Researcher: The target is a GDP-mannose 4,6-dehydratase from Gammaproteobacteria, possibly just one domain, and the binder is a 69-residue minibinder.

Target sequence: LLPFVAQVAVGRREKLGVFGNDYPTLDGTGVRDYIHVVDLADGHLAALNKVGQQAGLHIFNLGTGQGNSVLEMVAAFEKAADRPIAYEIKPRRAGDIAECWADPSYAAEVLGWKATRSLETMVADTWRWQSNNPNGYE

Starting binder: RRTFMEEVDEVLRTRSRSVLERMLDKFGVPDVVKDTFRDLFRAFLPQIDPDAGREAFRTIARHEGLEHQ

Structure prediction before any mutation:
Amino acid sequence: LLPFVAQVAVGRREKLGVFGNDYPTLDGTGVRDYIHVVDLADGHLAALNKVGQQAGLHIFNLGTGQGNSVLEMVAAFEKAADRPIAYEIKPRRAGDIAECWADPSYAAEVLGWKATRSLETMVADTWRWQSNNPNGYE
Amino acid sequence: RRTFMEEVDEVLRTRSRSVLERMLDKFGVPDVVKDTFRDLFRAFLPQIDPDAGREAFRTIARHEGLEHQ
Repeated sequence: LLPFVAQVAVGRREKLGVFGNDYPTLDGTGVRDYIHVVDLADGHLAALNKVGQQAGLHIFNLGTGQGNSVLEMVAAFEKAADRPIAYEIKPRRAGDIAECWADPSYAAEVLGWKATRSLETMVADTWRWQSNNPNGYE
Repeated sequence: RRTFMEEVDEVLRTRSRSVLERMLDKFGVPDVVKDTFRDLFRAFLPQIDPDAGREAFRTIARHEGLEHQ
């Protein structure tokens, strides 16, 4: 998601496609748990250290425990980049679900692990890279 | 004679599932650790900070003794 939002922000993409706005969510757009990749790696490391390589990876839900919609992600990016992000609503894609996020309670209890990097941090990191690499994405 | 971390850099640059899987096979990564790298790859795709992606992969590679192979 954020790569396409960032492309709109620097003019490499005219507008973002938002696939569905009639889901039973707060704003009608899809909801996902967007965990920062560094936090996820720390969670996997904790699982590997605590319970060994095999059992730990199959038991723990490694996520933030909160969901954010597509339009919430867009709004967060607009704030970080200080610019509007054009988008258009498109039909739902086959196989997309309204929402999907983790319950990381067991990981927190057993591993002492918690995702600590905010959505704002993830978005700021994305904008920093894209603004420094206006044509070098992908 | 690419190192493991040089292959990681290629994975992050290309964002290619096939490049990831080739790397995991080439270095004989255990199946449970392959799943960890696949999970990191999936989390990285909606983000575009390659420094964060590289650090995430390095954290696991270091634990598994792959970082300098």

What is the site like?

Modeller: It is mostly helical. The target's stretch from Val37 to Asn49 offers largely nonpolar side chains, with Asp125, Arg128 and Trp129 nearby and Leu1 and Tyr137 in loops. The structures and binding effects here may be plausible, but all are computed, not measured.

Researcher: Each variant is compared with the parent, the best design so far. What does the swap P46D do? In binder helix 3, Pro46 makes a backbone hydrogen bond with target Leu2.

Modeller: It is predicted to be advantageous, and this variant becomes the parent. Asp46 only grazes the target, but binder Ala43 and Gln47 now pack against target Val37. Removing proline's rigid ring may let the helix end settle closer.

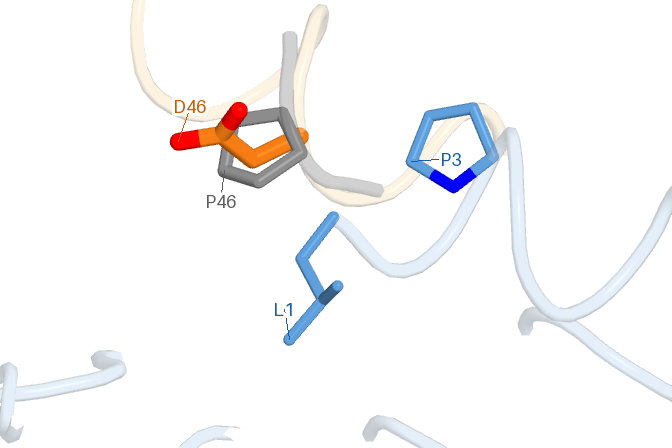
P46D beside target Leu1 and Pro3, with the old side chain gray, the new one orange and target residues blue. In every panel, a dashed line is a polar contact in that particular model; the description keeps to bonds found in a majority of the models.

Researcher: What about R15E with A56I? Binder Arg15, in a loop, rests on target Tyr137, and Ala56, in helix 4, on target Val37.

Modeller: Computed binding goes down, so the parent stays. Glu15 hardly reaches Tyr137. Ile56 adds target Val38 and Ala41, but binder Ile60 loses target His44. The branched side chain may prop the helix away, though either swap could be responsible.

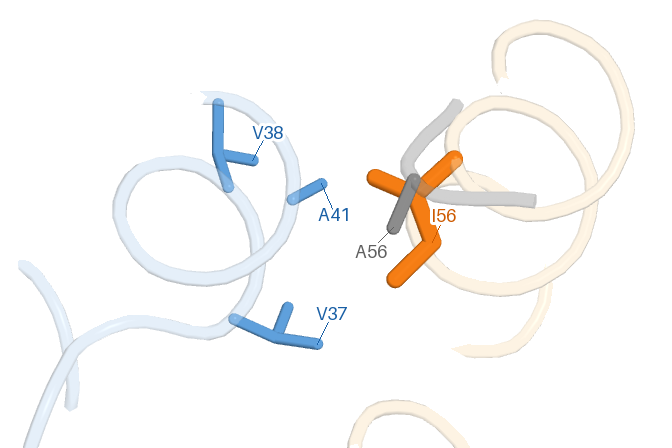
A56I with target Val37, Val38 and Ala41.

Researcher: And I48G with A52S? The binder's loop residue Ile48 packs against target Pro3, Thr126 and Trp129, while Ala52, in helix 4, skims target His36, Val37 and Val38.

Modeller: The pair is predicted to be advantageous and is carried forward. Neither new residue touches much, but binder Asp46 gains backbone hydrogen bonds with target Leu1 and Leu2. Glycine may let the loop turn more easily, although its effect can't be separated from the serine's.

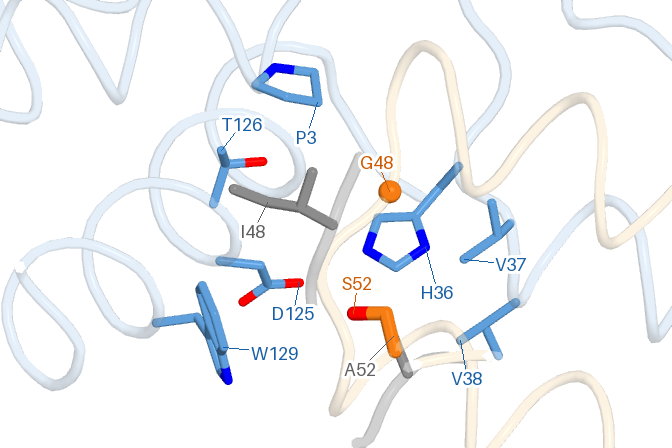
I48G and A52S amid target Pro3, His36, Val37, Val38, Asp125, Thr126 and Trp129.

Researcher: How do L45P and I60Q fare? Binder Leu45, in helix 3, just brushes target Pro3, and Ile60, in helix 4, lies against target His44 and Leu45.

Modeller: Computed binding goes down sharply, and the parent is kept. The variant has no reliable placement, so its contacts are unknown. Proline could distort the helix, and polar glutamine could be a poor partner for the target's leucine.

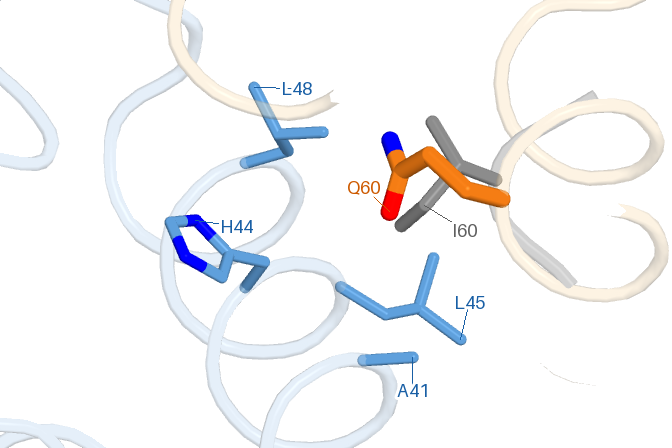
I60Q laid onto the parent's pose, near target Ala41, His44, Leu45 and Leu48.

Researcher: What of L40H alone? The binder's Leu40, in helix 3, packs against the target's own Leu40 and Ala41.

Modeller: This swap is predicted to be very damaging and is dropped. His40 keeps those neighbors and hydrogen-bonds to target His44, while binder Thr36 loses its bond to that residue. A polar ring probably suits this nonpolar patch badly, and its new bond seems merely to replace an existing one.

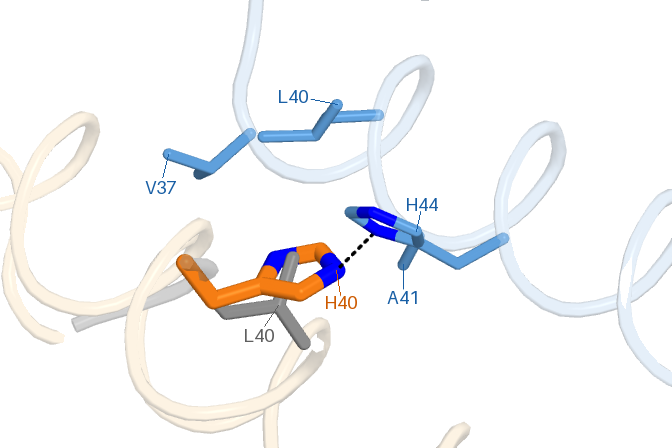
L40H facing target Val37, Leu40, Ala41 and His44.

Researcher: And G48L with E55F? Binder Gly48 has only glancing contact with target Pro3, Val37 and Tyr137, and Glu55, in helix 4, leans on target Val38.

Modeller: Computed binding goes down a long way, so neither is kept. The binder can't be placed with confidence, leaving the cause uncertain. Leucine may crowd the loop, but the earlier isoleucine did fit there, so the bulky phenylalanine is also a suspect.

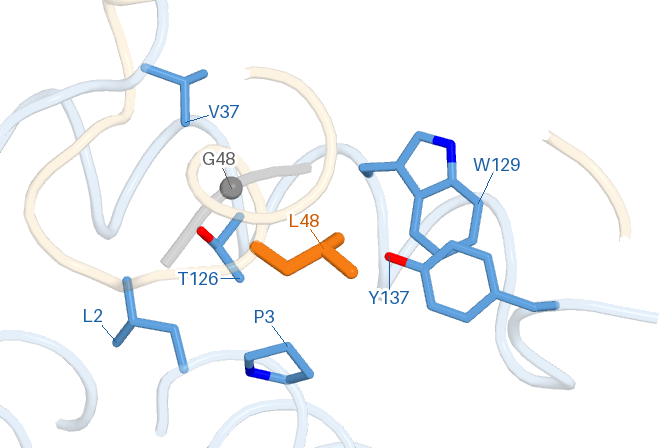
G48L overlaid on the parent's pose, with target Leu2, Pro3, Val37, Thr126, Trp129 and Tyr137.

Researcher: What happens with P50E and A56G? In binder helix 4, Pro50 sits against target Trp129 and Tyr137, and Ala56 against target Val37.

Modeller: They are predicted to be tolerated, without gain, so the parent stands. Glu50 keeps only Trp129, and Gly56 loses Val37. Binder Leu40 and Ala43 pick up that valine, which may compensate.

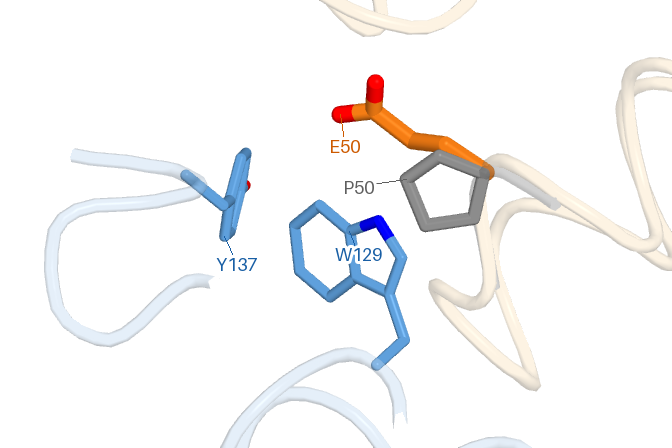
P50E beside target Trp129 and Tyr137.

Researcher: How about D46A with H63R? Binder Asp46 hydrogen-bonds to the backbone of target Leu1 and Leu2. His63, in helix 4, touches target Leu45 and hydrogen-bonds to target Asn49.

Modeller: Computed binding goes up, making this the new parent. Ala46 retains the backbone-to-backbone bonds, which need no acidic side chain. The longer Arg63 keeps histidine's contacts, packs against target Leu48 and bonds to its backbone. Binder Leu40 and Ala43 also gain target Val37. Any of these could contribute.

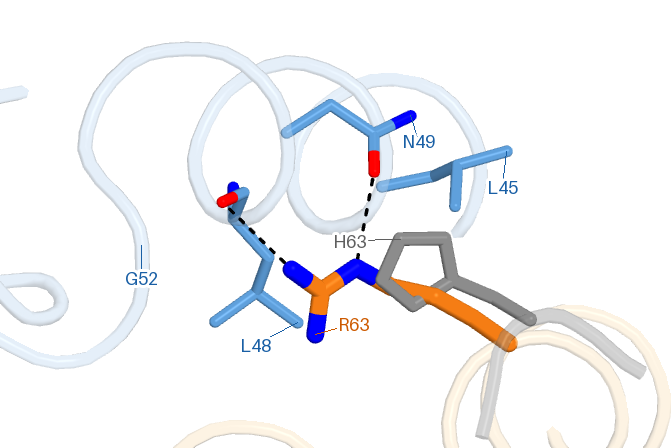
H63R near target Leu45, Leu48, Asn49 and Gly52.

Researcher: What does E64K do? Binder Glu64, in helix 4, is only just in contact with target Leu48.

Modeller: Computed binding holds about level, and the parent remains. Lys64 packs against Leu48 while binder Arg63 loses its hold there. That looks like an even trade, with little preference for either charge.

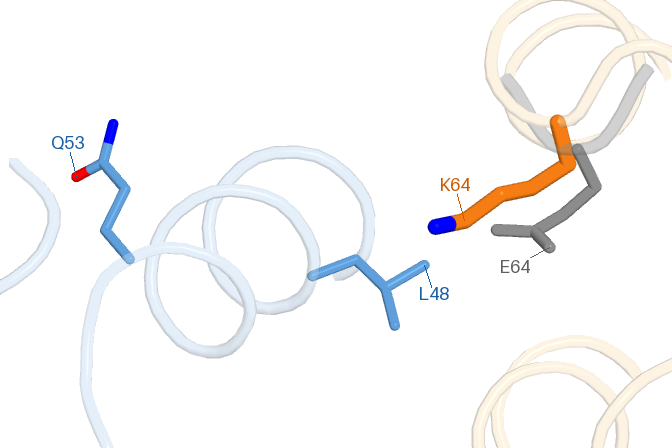
E64K with target Leu48 and Gln53.

Researcher: And L12F? Leu12, in binder helix 1, lies at the fringe of target Tyr137.

Modeller: It is predicted to be tolerated but brings no benefit, so it isn't adopted. Phe12 is just as marginal, probably too far out for its ring to stack on the tyrosine.

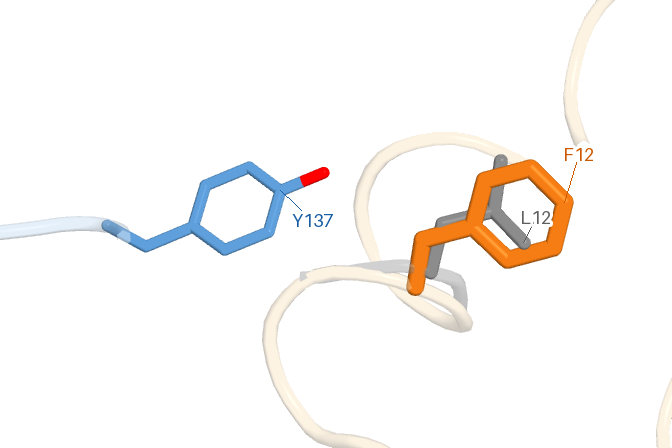
L12F near target Tyr137.

Researcher: What about L40F with I60M? Binder Leu40 now covers target Val37, Leu40 and Ala41, and binder Ile60 meets target His44 and Leu45.

Modeller: The combination is predicted to be damaging, and the parent stays. Phe40 gives up Val37 for His44. Met60 extends to target Leu48, whose backbone bond to binder Arg63 disappears. Both new residues are hydrophobic, so shape is the likelier problem, at either position.

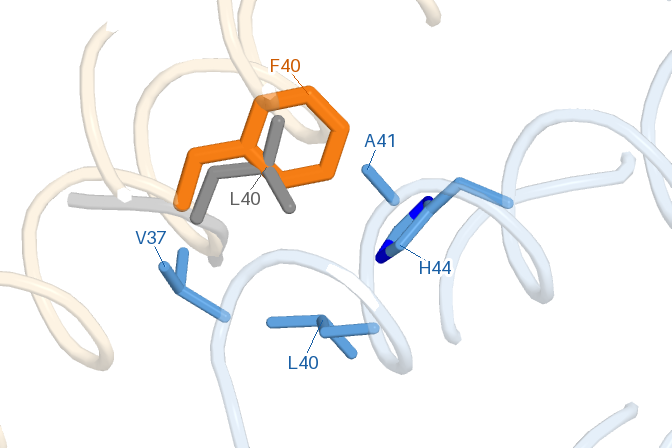
L40F against target Val37, Leu40, Ala41 and His44.

Researcher: And L40E with I60V, replacing the same residues with the same contacts?

Modeller: Computed binding goes down, and both swaps are discarded. Glu40 hydrogen-bonds to the backbone of target Ala41 but loses Val37, and the shorter Val60 no longer reaches target His44. Charge on a nonpolar patch and thinner packing are both plausible costs.

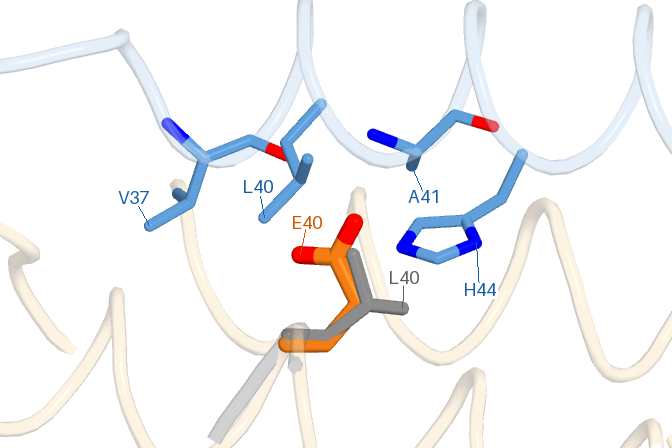
L40E among target Val37, Leu40, Ala41 and His44.

Researcher: What if S52A and R63H restore the starting residues? Binder Ser52 skims target His36, Val37, Val38 and Asp125. Binder Arg63 engages target Leu45, Leu48 and Asn49.

Modeller: Computed binding is essentially unchanged, so the parent is retained. Ala52 stays peripheral, and His63 keeps Leu45 and the Asn49 bond while losing Leu48. Unless the swaps offset each other, this suggests that I48G and D46A matter more than their partners in the earlier gains.

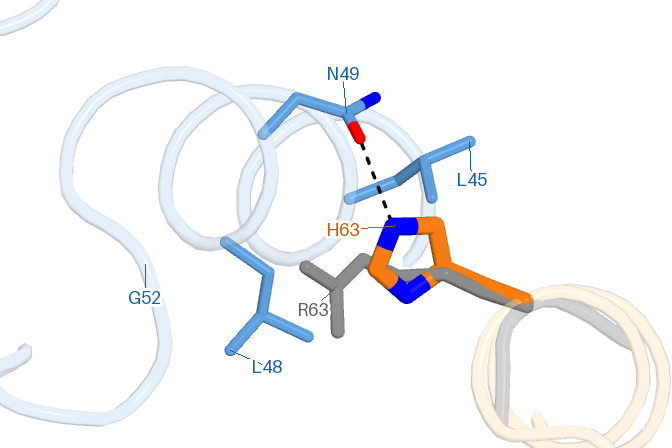
R63H beside target Leu45, Leu48, Asn49 and Gly52.

Researcher: How do D39N and E55M do? Asp39, in binder helix 3, packs against and hydrogen-bonds to target His44, while binder Glu55 rests on target Val38.

Modeller: Together they are predicted to be tolerated, with no improvement to carry forward. Asn39 and Met55 preserve those contacts. Since an amide can hydrogen-bond too, neither negative charge appears necessary.

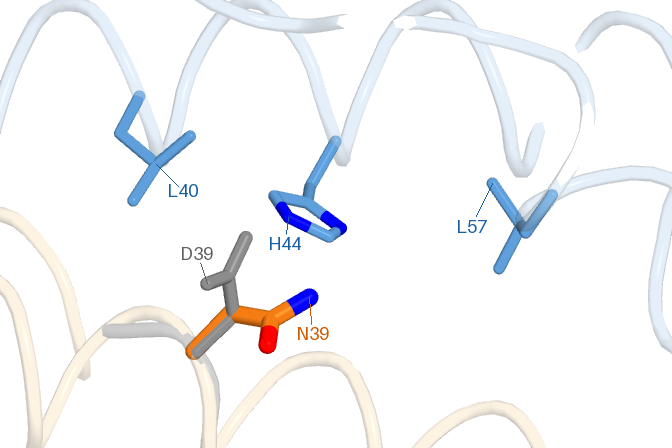
D39N with target Leu40, His44 and Leu57.

Researcher: And A46L with P50F? Binder Ala46 pairs with the backbone of target Leu1 and Leu2, and binder Pro50 lies against target Trp129 and Tyr137.

Modeller: Computed binding goes down, leaving the parent in place. Leu46 keeps only the Leu2 bond, and Phe50 finds no partners beyond proline's. Extra bulk at either position may hinder a close approach, but the contacts don't settle it.

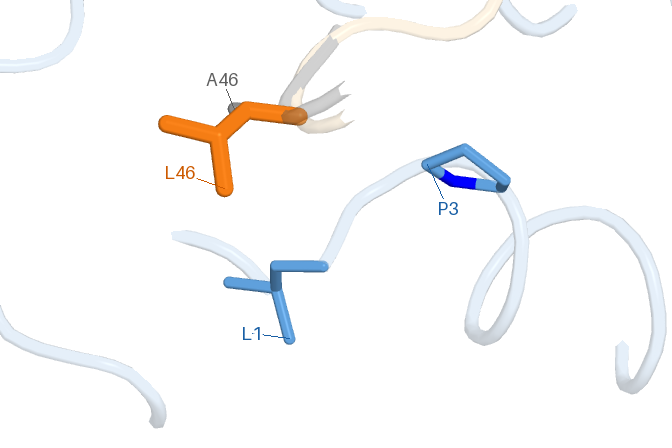
A46L near target Leu1 and Pro3.

Researcher: What does E55D do, given binder Glu55's packing against target Val38?

Modeller: The swap is predicted to be tolerated, about level with the parent, which stays. The shorter Asp55 scarcely reaches Val38, suggesting that this contact contributes little.

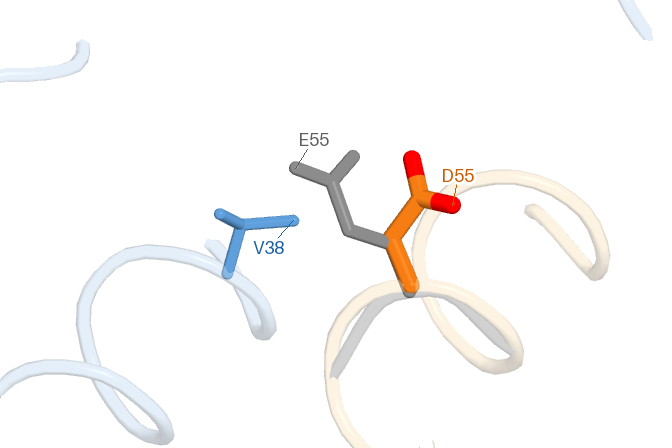
E55D beside target Val38.

Researcher: Which design is best overall?

Modeller: The one carrying P46A, I48G, A52S and H63R. Its computed binding is far above the starting design's, and its interface is predicted with confidence.

Final binder: RRTFMEEVDEVLRTRSRSVLERMLDKFGVPDVVKDTFRDLFRAFLAQGDPDSGREAFRTIARREGLEHQ

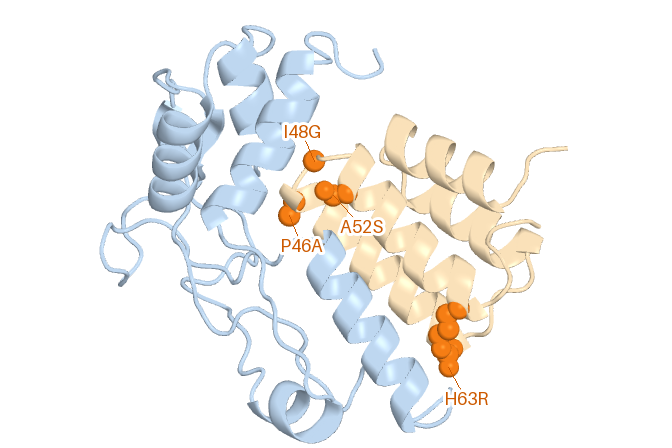
The final complex, with the target pale blue, the binder pale orange and side chains that differ from the start as orange spheres.

Researcher: So what does this target want from a binder?

Modeller: The predictions favor well-fitting aliphatic side chains at the center: binder Leu40 on target Val37, Leu40 and Ala41, and binder Ile60 on target His44 and Leu45. The evidence is clearest at 40, since 60 never changes alone. They also favor small residues, with alanine at binder 46 pairing with the target's first residues through its backbone, glycine at 48, and alanine or glycine at 56.

Around that center, the modelled interface uses hydrogen-bonding side chains: binder Thr36 and Asp39 or Asn39 to target His44, and Arg63 or His63 to target Asn49. Binder Gln47 bonds to target His36, and binder Asp49 and Asp51 form salt bridges with target Arg128, though no swap tests these. Binder positions 12 and 64 accept the changes tried, as does 55 with aspartate or methionine.

The predictions disfavor histidine at binder 40. With less certainty, because the swaps come in pairs, they also argue against charged or other aromatic residues there, replacing Ile60, proline at 45, and added bulk at 46, 48 or 56.